Fitting a minibinder to a response regulatory domain-containing protein

How can a small protein grip a surface where greasy side chains sit right beside charged ones? Covering the first kind frees ordered water, but covering the second costs energy unless a polar partner takes the water's place. That is the problem posed by this target, a response regulatory domain-containing protein. Every structure and binding effect described here is a computer prediction, not a measurement.

Target sequence: MKKVFTTGQVAKICKVAPRTVSKWFDSGRLRGYRIPGSQDRRIPREHLLRFLKEHGMPLGDLEAEVYNKILVVGADAPLQAVLRDHLREGDDFRIETAASGFEAGIRAESFHPDCIIIDMALGRIEAGQIAQNLRKSPDHQSTILLALTSDEPGEETFNLGFNDGFKKPFDGALLAERIRRLISQKKSDEP

Starting binder, 87 residues: QEEEEEEEESEYERKFAQIMLRFFKRAKNPRDRRIAKDYFRKKARKRREFNPSPELDEIIELLEKPDEDVNYEDIIKAAEKMAKKAQ

Predicted starting complex, target first:
């Protein structure tokens, strides 16, 4: 996770000219520090995030580094509400939904989720097909897959390619923590 | 700089066309075809706002046809043309 940015890097994220970022910095609107000796500007991640939020600006490329992106597949409206309530705590999740395996495939291409949660009420065949398609895709091969099940998740769930499973009803705080842990472990294992 | 930006835009246009091809070829029933049509109509309109092209205009015209008039093979052919031209 990148902790400090140059003005050029901020410009790329915000899709503005580097001179514009320098003006923000020099005016005190975008806080940071200068490297002793070289005068190069450095902008801490936290200051950049605060600046973007305060000015209602899109996070751009930084969104992938700031939020854990969750795609929820096959959940009914009550379950979606429960998931949004628990996964919204701490403001570190962004959630999109899909009603079917085909729609989930489309969402995966545009949203690029870190984790896909599949309600197994969708059906074993369709859920398995989602997992199989993701594992065959170079862009999504390592995406975290979680199953929400009516019975205790067994060996069959893991044989379909899921990383974990939770029996409904579940503890939302435990689910959120498990998702953070799995995503963090995935990022640590990348070269 | 201007040449580098054109290469990046061409790569994004080709990628967009390739993704569209994948899903329209994968859609095996009328429901999935409508889902793909609605999704890509919105994406193509949004892309045109920033990166207009005659190929994109053709795709949008096809995607905007009513469900009873739309020809999915025409969409596939236009997307194939778009992917080749972006090279």
């Amino acid at each position: 996770m990148k902790k400090v940015f140059t003005t050029g890097q901020v410009a790329k994220i915000c899709k503005v000219a580097p001179r514009t970022v320098s003006k923000w910095f020099d005016s005190g609107r975008l806080r940071g520090y200068r490297i002793p000796g070289s005068q190069d500007r450095r902008i801490p991640r936290e200051h950049l995030l605060r600046f973007l939020k305060e000015h209602g600006m899109p996070l751009g490329d930084l969104e992938a580094e700031v939020y854990n992106k969750i795609l929820v597949v096959g959940a009914d409206a009550p379950l979606q509400a429960v998931l949004r309530d628990h996964l919204r705590e701490g403001d570190d999740f962004r959630i999109e939904t899909a009603a079917s395996g085909f729609e989930a495939g489309i969402r995966a291409e545009s949203f690029h989720p870190d984790c896909i949660i599949i309600d197994m009420a969708l059906g074993r065949i369709e859920a398995g097909q989602i997992a199989q398609n993701l594992r065959k895709s170079p862009d999504h091969q390592s995406t975290i897959l979680l199953a929400l099940t009516s019975d205790e998740p067994g060996e069959e769930t893991f044989n379909l390619g899921f990383n974990d499973g939770f029996k409904k009803p579940f503890d939302g705080a435990l689910l959120a923590e498990r998702i953070r842990r799995l995503i963090s472990q995935k990022k640590s294992d990348e070269p | 700089q201007e040449e580098e930006e054109e290469e990046e835009e061409s790569e994004y246009e080709r990628k967009f066309a390739q993704i569209m091809l994948r899903f329209f070829k994968r859609a095996k029933n009328p429901r999935d075809r409508r889902i793909a049509k609605d999704y890509f109509r919105k994406k193509a309109r949004k892309r045109r706002e920033f990166n207009p092209s005659p190929e994109l205009d053709e795709i949008i015209e096809l995607l905007e046809k009513p469900d009873e008039d739309v020809n999915y093979e025409d969409i596939i052919k236009a997307a194939e043309k778009m992917a080749k031209k972006a090279q």

At the start, two binder helices lie against the target helix bearing Phe102, Ile106 and Glu109. Each trial makes mutations in the template, the best binder so far.

Trial 1. What does Ile35Met do in the binder's second helix?

Result: The mutant is a better predicted binder and becomes the template. Isoleucine touches only the target's Phe102, while methionine, in a shifted pose, also reaches Glu103 and Ile106. Its longer, flexible chain probably covers more of this helix.

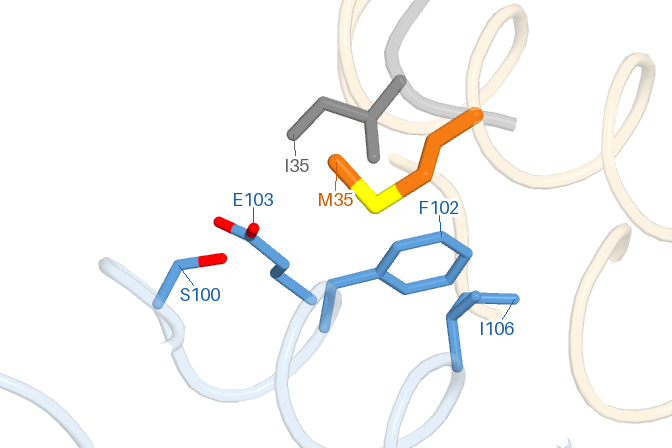
Ile35Met near target Phe102, Glu103 and Ile106, with the old side chain gray, the new one orange and target residues blue. Dashes in these pictures mark polar contacts in a single prediction; the text counts only contacts that most of the models share.

Trial 2. How do Ile19Lys and Arg22Tyr fare in the first helix?

Result: Predicted binding tightens, and both carry forward. Ile19 only grazes the target's Glu109, whereas lysine lies against it and forms salt bridges, pairings of opposite charges, with Glu109 and Asp139. Arg22 has no stable partner in the template, and tyrosine just brushes target Asn133. The pose shifts, taking binder Arg26 and Met35 off Phe102. The bridges plausibly compensate, though neither mutation is tested alone.

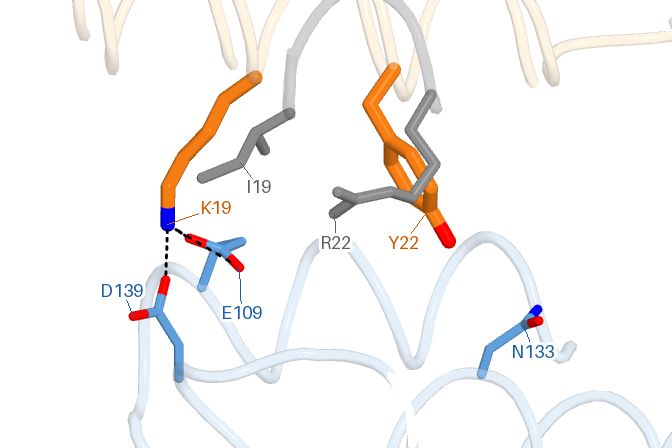
Ile19Lys and Arg22Tyr with target Glu109, Asn133 and Asp139.

Trial 3. What follows from Lys19Ser with Phe23Lys?

Result: This is a far poorer predicted binder, and no reliable pose emerges. Serine lacks the charge for lysine's bridges, while position 23 trades a ring resting on target Phe102, Gly105, Ile106 and Glu109 for a charged chain. Either could be to blame.

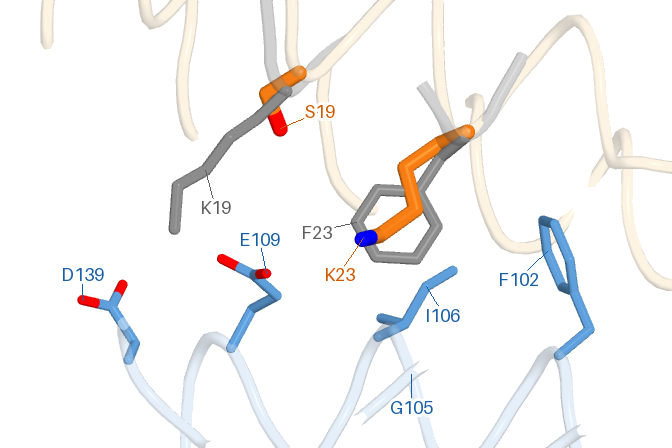
Phe23Lys and Lys19Ser with target Phe102, Gly105, Ile106, Glu109 and Asp139.

Trial 4. How does the second helix take Tyr39Leu?

Result: The design is predicted to bind more tightly, so Leu39 joins the template. Leucine keeps tyrosine's contacts with target Ile106 and Ser110 and adds Glu109. Binder Arg26 and Met35 return to Phe102, and binder Lys43 gains a salt bridge to Glu109. The smaller side chain may let the helices settle closer.

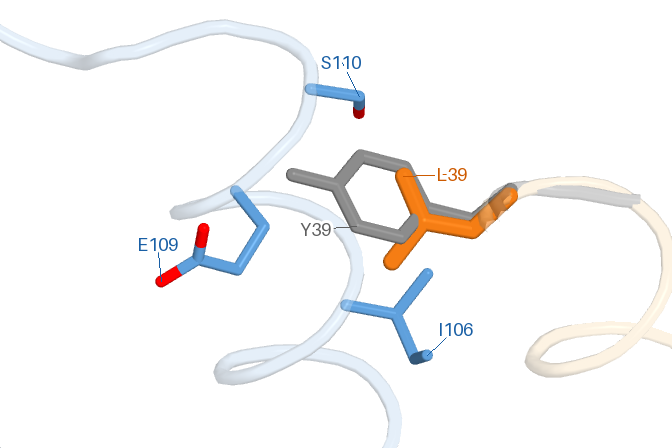
Tyr39Leu with target Ile106, Glu109 and Ser110, the old binder overlaid on the new pose.

Trial 5. What happens with Lys19Ser and Leu39Met?

Result: Predicted binding is far weaker. Methionine meets the same target residues as leucine, but serine loses both salt bridges and hardly reaches Glu109. That points to position 19, although methionine may contribute.

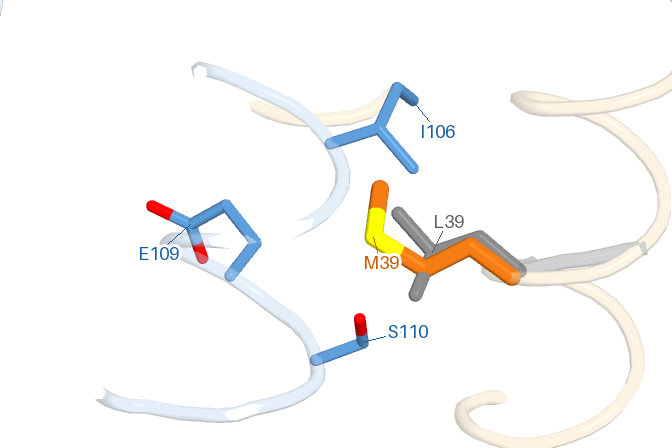
Leu39Met with target Ile106, Glu109 and Ser110.

Trial 6. What is the effect of Gln18Glu and Asp32Glu?

Result: Predicted binding is about the same, and the template stays. Binder position 18 has no lasting target contact in either form, and either acid at 32 leans on target Phe102. The pose shifts and binder Met35 leaves that ring, with little net effect.

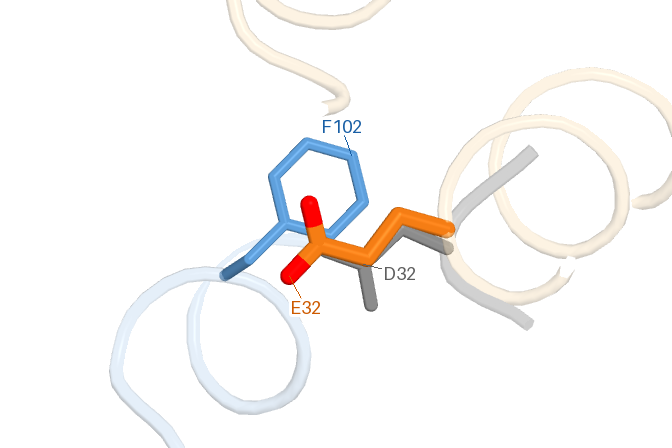
Asp32Glu beside target Phe102.

Trial 7. What about Phe16Met, Arg26Ala and Asn51Pro together?

Result: The mutant is predicted to bind about as well as the template, which is kept. Binder positions 16 and 51 hold no steady contact before or after. Alanine at 26 still touches target Phe102, suggesting that arginine's length is dispensable there.

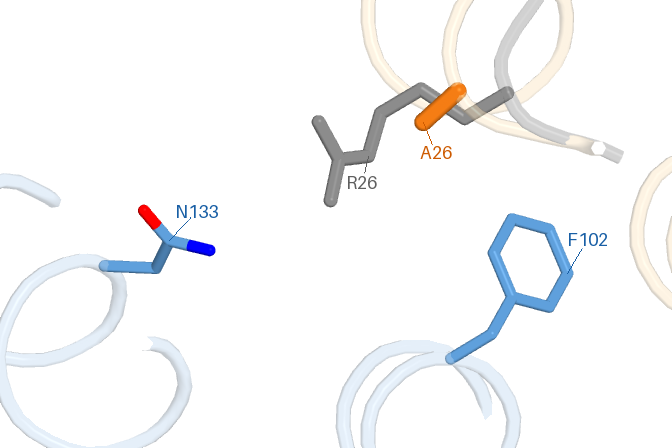
Arg26Ala with target Phe102 and Asn133.

Trial 8. How does the binder respond to Lys19Glu, Leu39Phe and Lys43Arg?

Result: It is predicted to bind far more weakly and has no dependable pose. Glutamate puts negative charge where lysine paired with target Glu109 and Asp139, so repulsion is a likely cause. Phenylalanine could also crowd leucine's place by Ile106, and arginine may not reproduce Lys43's bonds to Glu109.

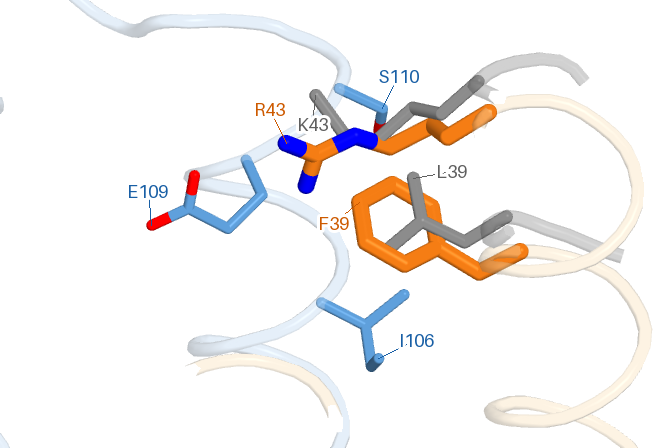
Leu39Phe and Lys43Arg with target Ile106, Glu109 and Ser110.

Trial 9. What does Lys19Arg, which keeps the positive charge, do?

Result: Arginine makes a poorer predicted binder. It still bridges to target Glu109, but loses lysine's packing there and the bridge to Asp139. As the pose shifts, binder Arg26 leaves Phe102, while binder Glu9 and Tyr12 reach the target's own Arg19 and Pro18, respectively. Lysine's shape seems to matter along with its charge.

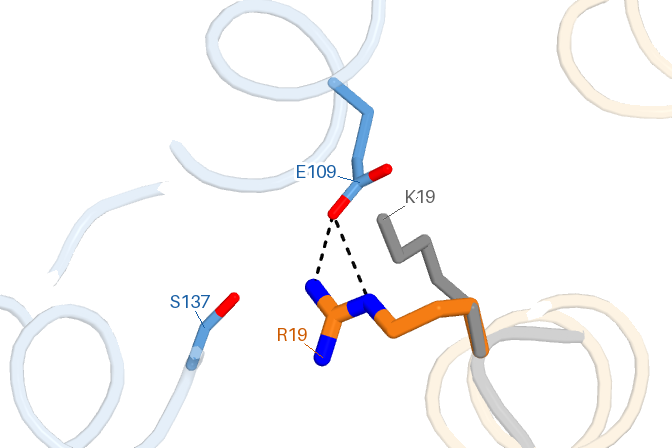
Lys19Arg with target Glu109 and Ser137, the old binder overlaid on the new pose.

Trial 10. Does Glu13Asn in the first helix make a difference?

Result: Predicted binding is essentially unchanged, and Glu13 stays. Neither side chain keeps a contact with the target, which probably explains the indifference.

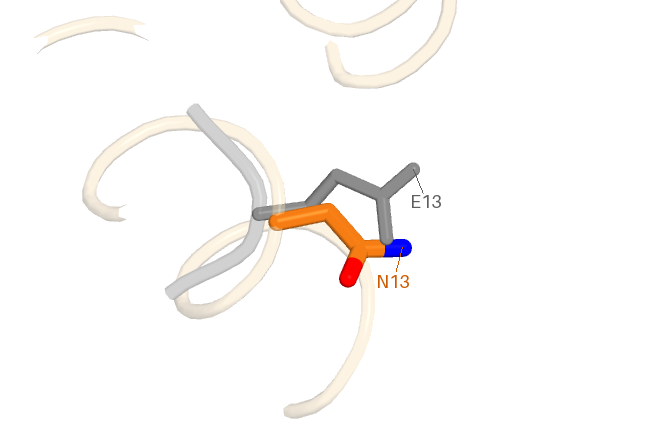
Glu13Asn, with no target residue near enough to draw.

Trial 11. What comes of Tyr22Trp with Leu39Tyr?

Result: The pair is predicted to bind more weakly. Tryptophan, like tyrosine, only skims target Asn133. Tyrosine at 39 loses contact with Glu109, the pose shifts, and binder Lys43 gives up its salt bridge. Binder Ala36 meets Phe102 as Arg26 leaves it. This largely reverses trial 4, which implicates the ring at 39.

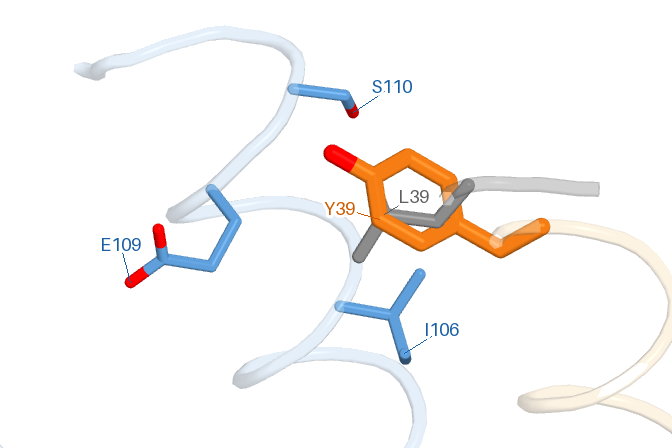
Leu39Tyr with target Ile106, Glu109 and Ser110.

Trial 12. How does the first helix take Ala17Gly?

Result: This is a comparable predicted binder, and it is not adopted. Glycine tends to loosen helices, but neither residue has a steady hold on the target.

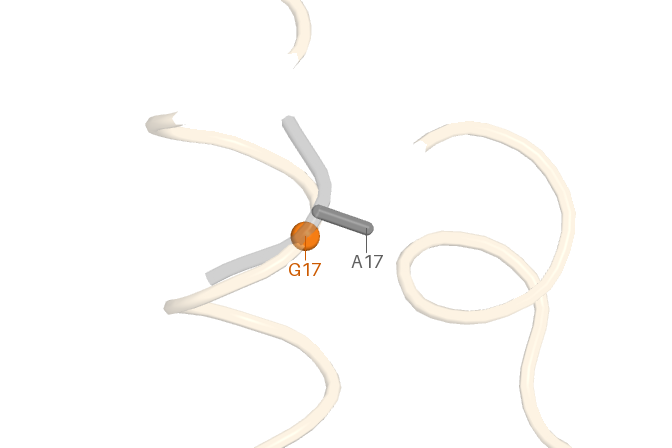
Ala17Gly, with no target residue within drawing range.

Trial 13. What do Arg26Ser, Met35Leu and Lys43Ile do together?

Result: They give a better predicted binder, and all three enter the template. Serine keeps the contact with target Phe102, while leucine lets go of it but holds Glu103 and Ile106. Position 43 exchanges its salt bridge and backbone hydrogen bond at Glu109 for packing against target Lys15. In the shifted pose, binder Glu6 and Glu8 meet target Arg19, and binder Glu7 meets target Ala17. The broader footprint may explain the gain, but no single mutation can be credited.

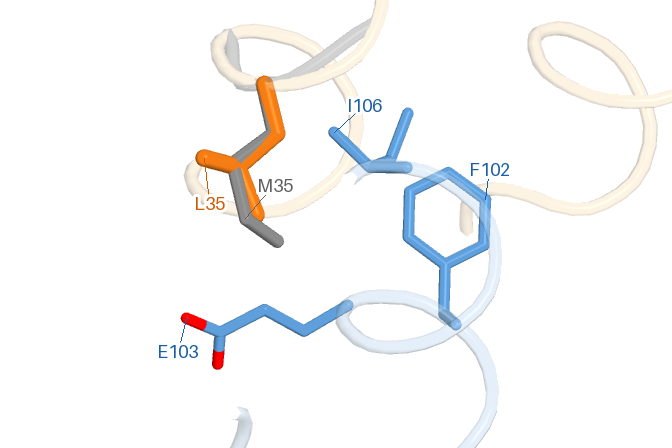
Met35Leu with target Phe102, Glu103 and Ile106, the old binder overlaid on the new pose.

Trial 14. What is the outcome of Tyr12Trp, Lys46Gln and Phe50Ile?

Result: Predicted binding weakens. Tryptophan loses tyrosine's contacts with target Lys15, Val16 and Ala17. Glutamine touches target Pro58 instead of Lys15 and Met57, and drops the salt bridge to Asp61. Binder Phe50 nestles among target Cys14, Val16, Trp24, Phe51, His55 and Met57, of which isoleucine reaches only Trp24. The pose shifts and binder Glu6 to Glu8 detach, so several losses may add up.

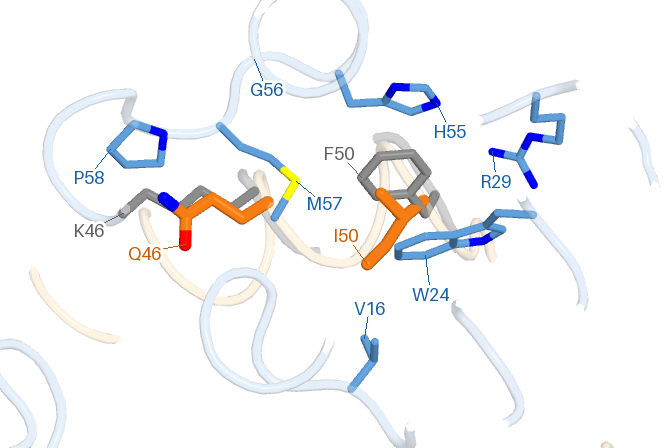
Phe50Ile and Lys46Gln with target Val16, Trp24, His55, Met57 and Pro58.

Trial 15. What does removing a hydroxyl, in Ser26Ala, do?

Result: The design is predicted to bind more weakly. Both residues touch target Phe102, so local contacts do not explain it. Farther away, binder Glu7 leaves target Ala17, and salt bridges from binder Glu8 to target Arg19 and binder Lys46 to target Asp61 disappear.

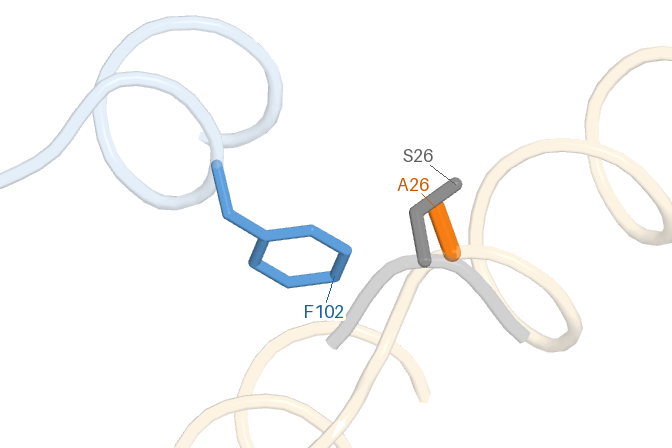
Ser26Ala beside target Phe102.

Trial 16. How do Glu9Asp and Lys46Glu fare?

Result: They make a poorer predicted binder. Glu9 packs against target Val16 and Ala17 and hydrogen-bonds to Thr20 and the Ala17 backbone, whereas the shorter aspartate only touches target Arg19. Glutamate at 46 loses all of lysine's contacts, perhaps repelled by target Asp61. The shifted pose adds hydrogen bonds elsewhere but releases binder Glu6 to Glu8.

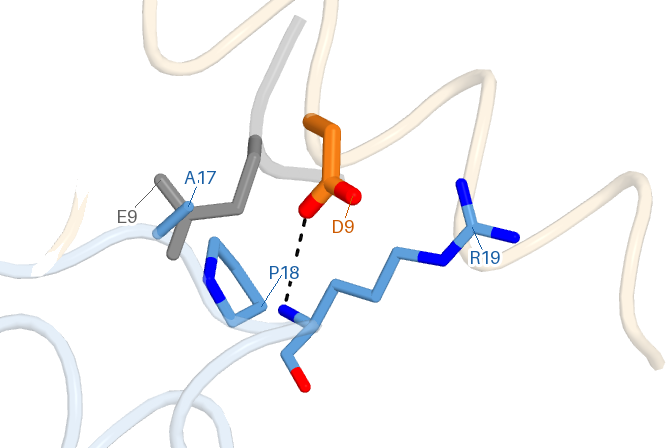
Glu9Asp with target Ala17, Pro18 and Arg19, the old binder overlaid on the new pose.

Trial 17. What happens with Tyr22His?

Result: Histidine gives weaker predicted binding. Either ring merely brushes target Asn133, leaving no clear local cause, though the pose shifts and binder Glu6 to Glu8 lose their contacts.

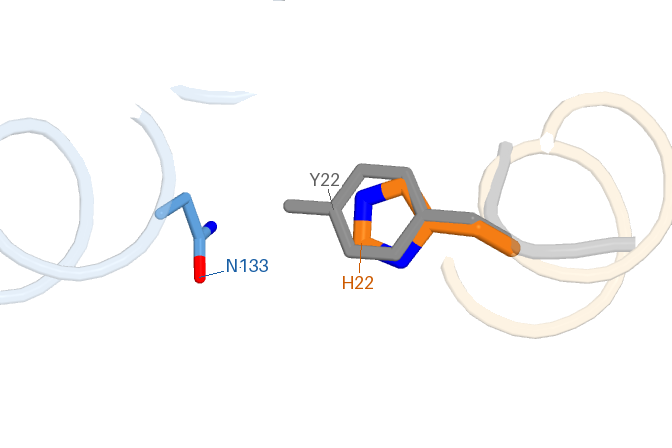
Tyr22His beside target Asn133.

Trial 18. And what of Phe50Ala?

Result: The mutant is a poorer predicted binder. Alanine keeps none of the ring's contacts around target Trp24, and binder Glu6 to Glu8 come away as the pose shifts. As with isoleucine in trial 14, a smaller side chain probably leaves this largely hydrophobic pocket underfilled.

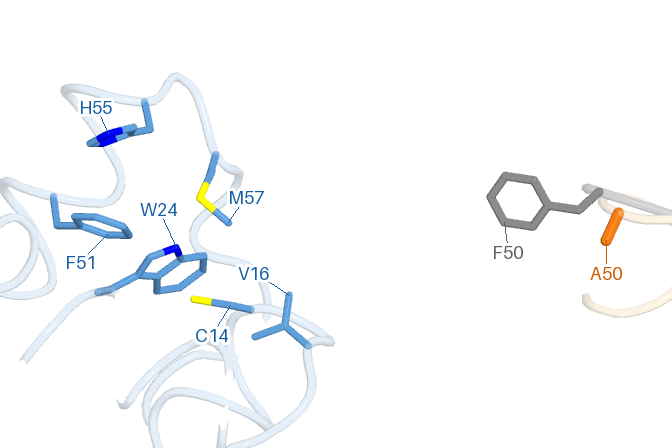
Phe50Ala with target Cys14, Val16, Trp24, Phe51, His55 and Met57.

The best design overall comes from trial 13 and is a far better predicted binder than the start, with a confidently modelled interface. It carries Ile19Lys, Arg22Tyr, Arg26Ser, Ile35Leu, Tyr39Leu and Lys43Ile.

Final sequence: QEEEEEEEESEYERKFAQKMLYFFKSAKNPRDRRLAKDLFRKIARKRREFNPSPELDEIIELLEKPDEDVNYEDIIKAAEKMAKKAQ

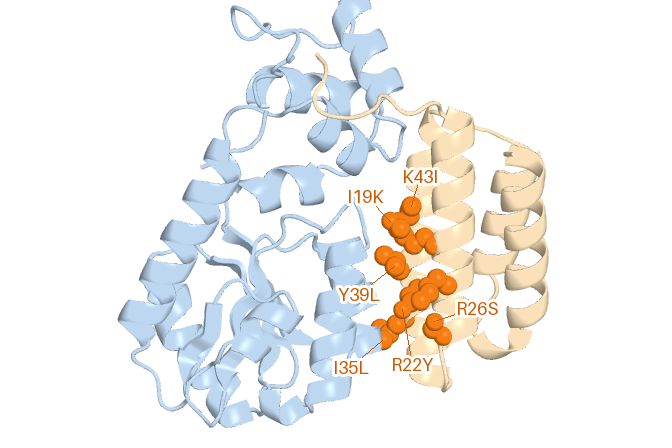
The final complex, with the target pale blue, the binder pale orange and side chains that differ from the start as orange spheres.

What, then, does this target want? Along its Phe102 helix, the predictions favor lysine at binder position 19 to pair with Glu109 and Asp139, flanked by nonpolar packing from binder Phe23, Leu35 and Leu39. They also prefer serine to alanine at 26 and tyrosine to histidine at 22, for reasons that remain unclear.

On the target's other patch, they favor a large ring at binder position 50 in the Trp24 pocket. The best model also sets binder Lys46 against target Asp61, binder Glu9, Tyr12 and Ile43 along target residues 15 to 17, and binder Glu6 and Glu8 against target Arg19, though none of these is tested alone.

The predictions argue against replacing binder Lys19, even with arginine, placing an aromatic ring at 39 or shrinking Phe50. Designs with a charge at 23 or an acid at 46 also do poorly, although other mutations accompany both.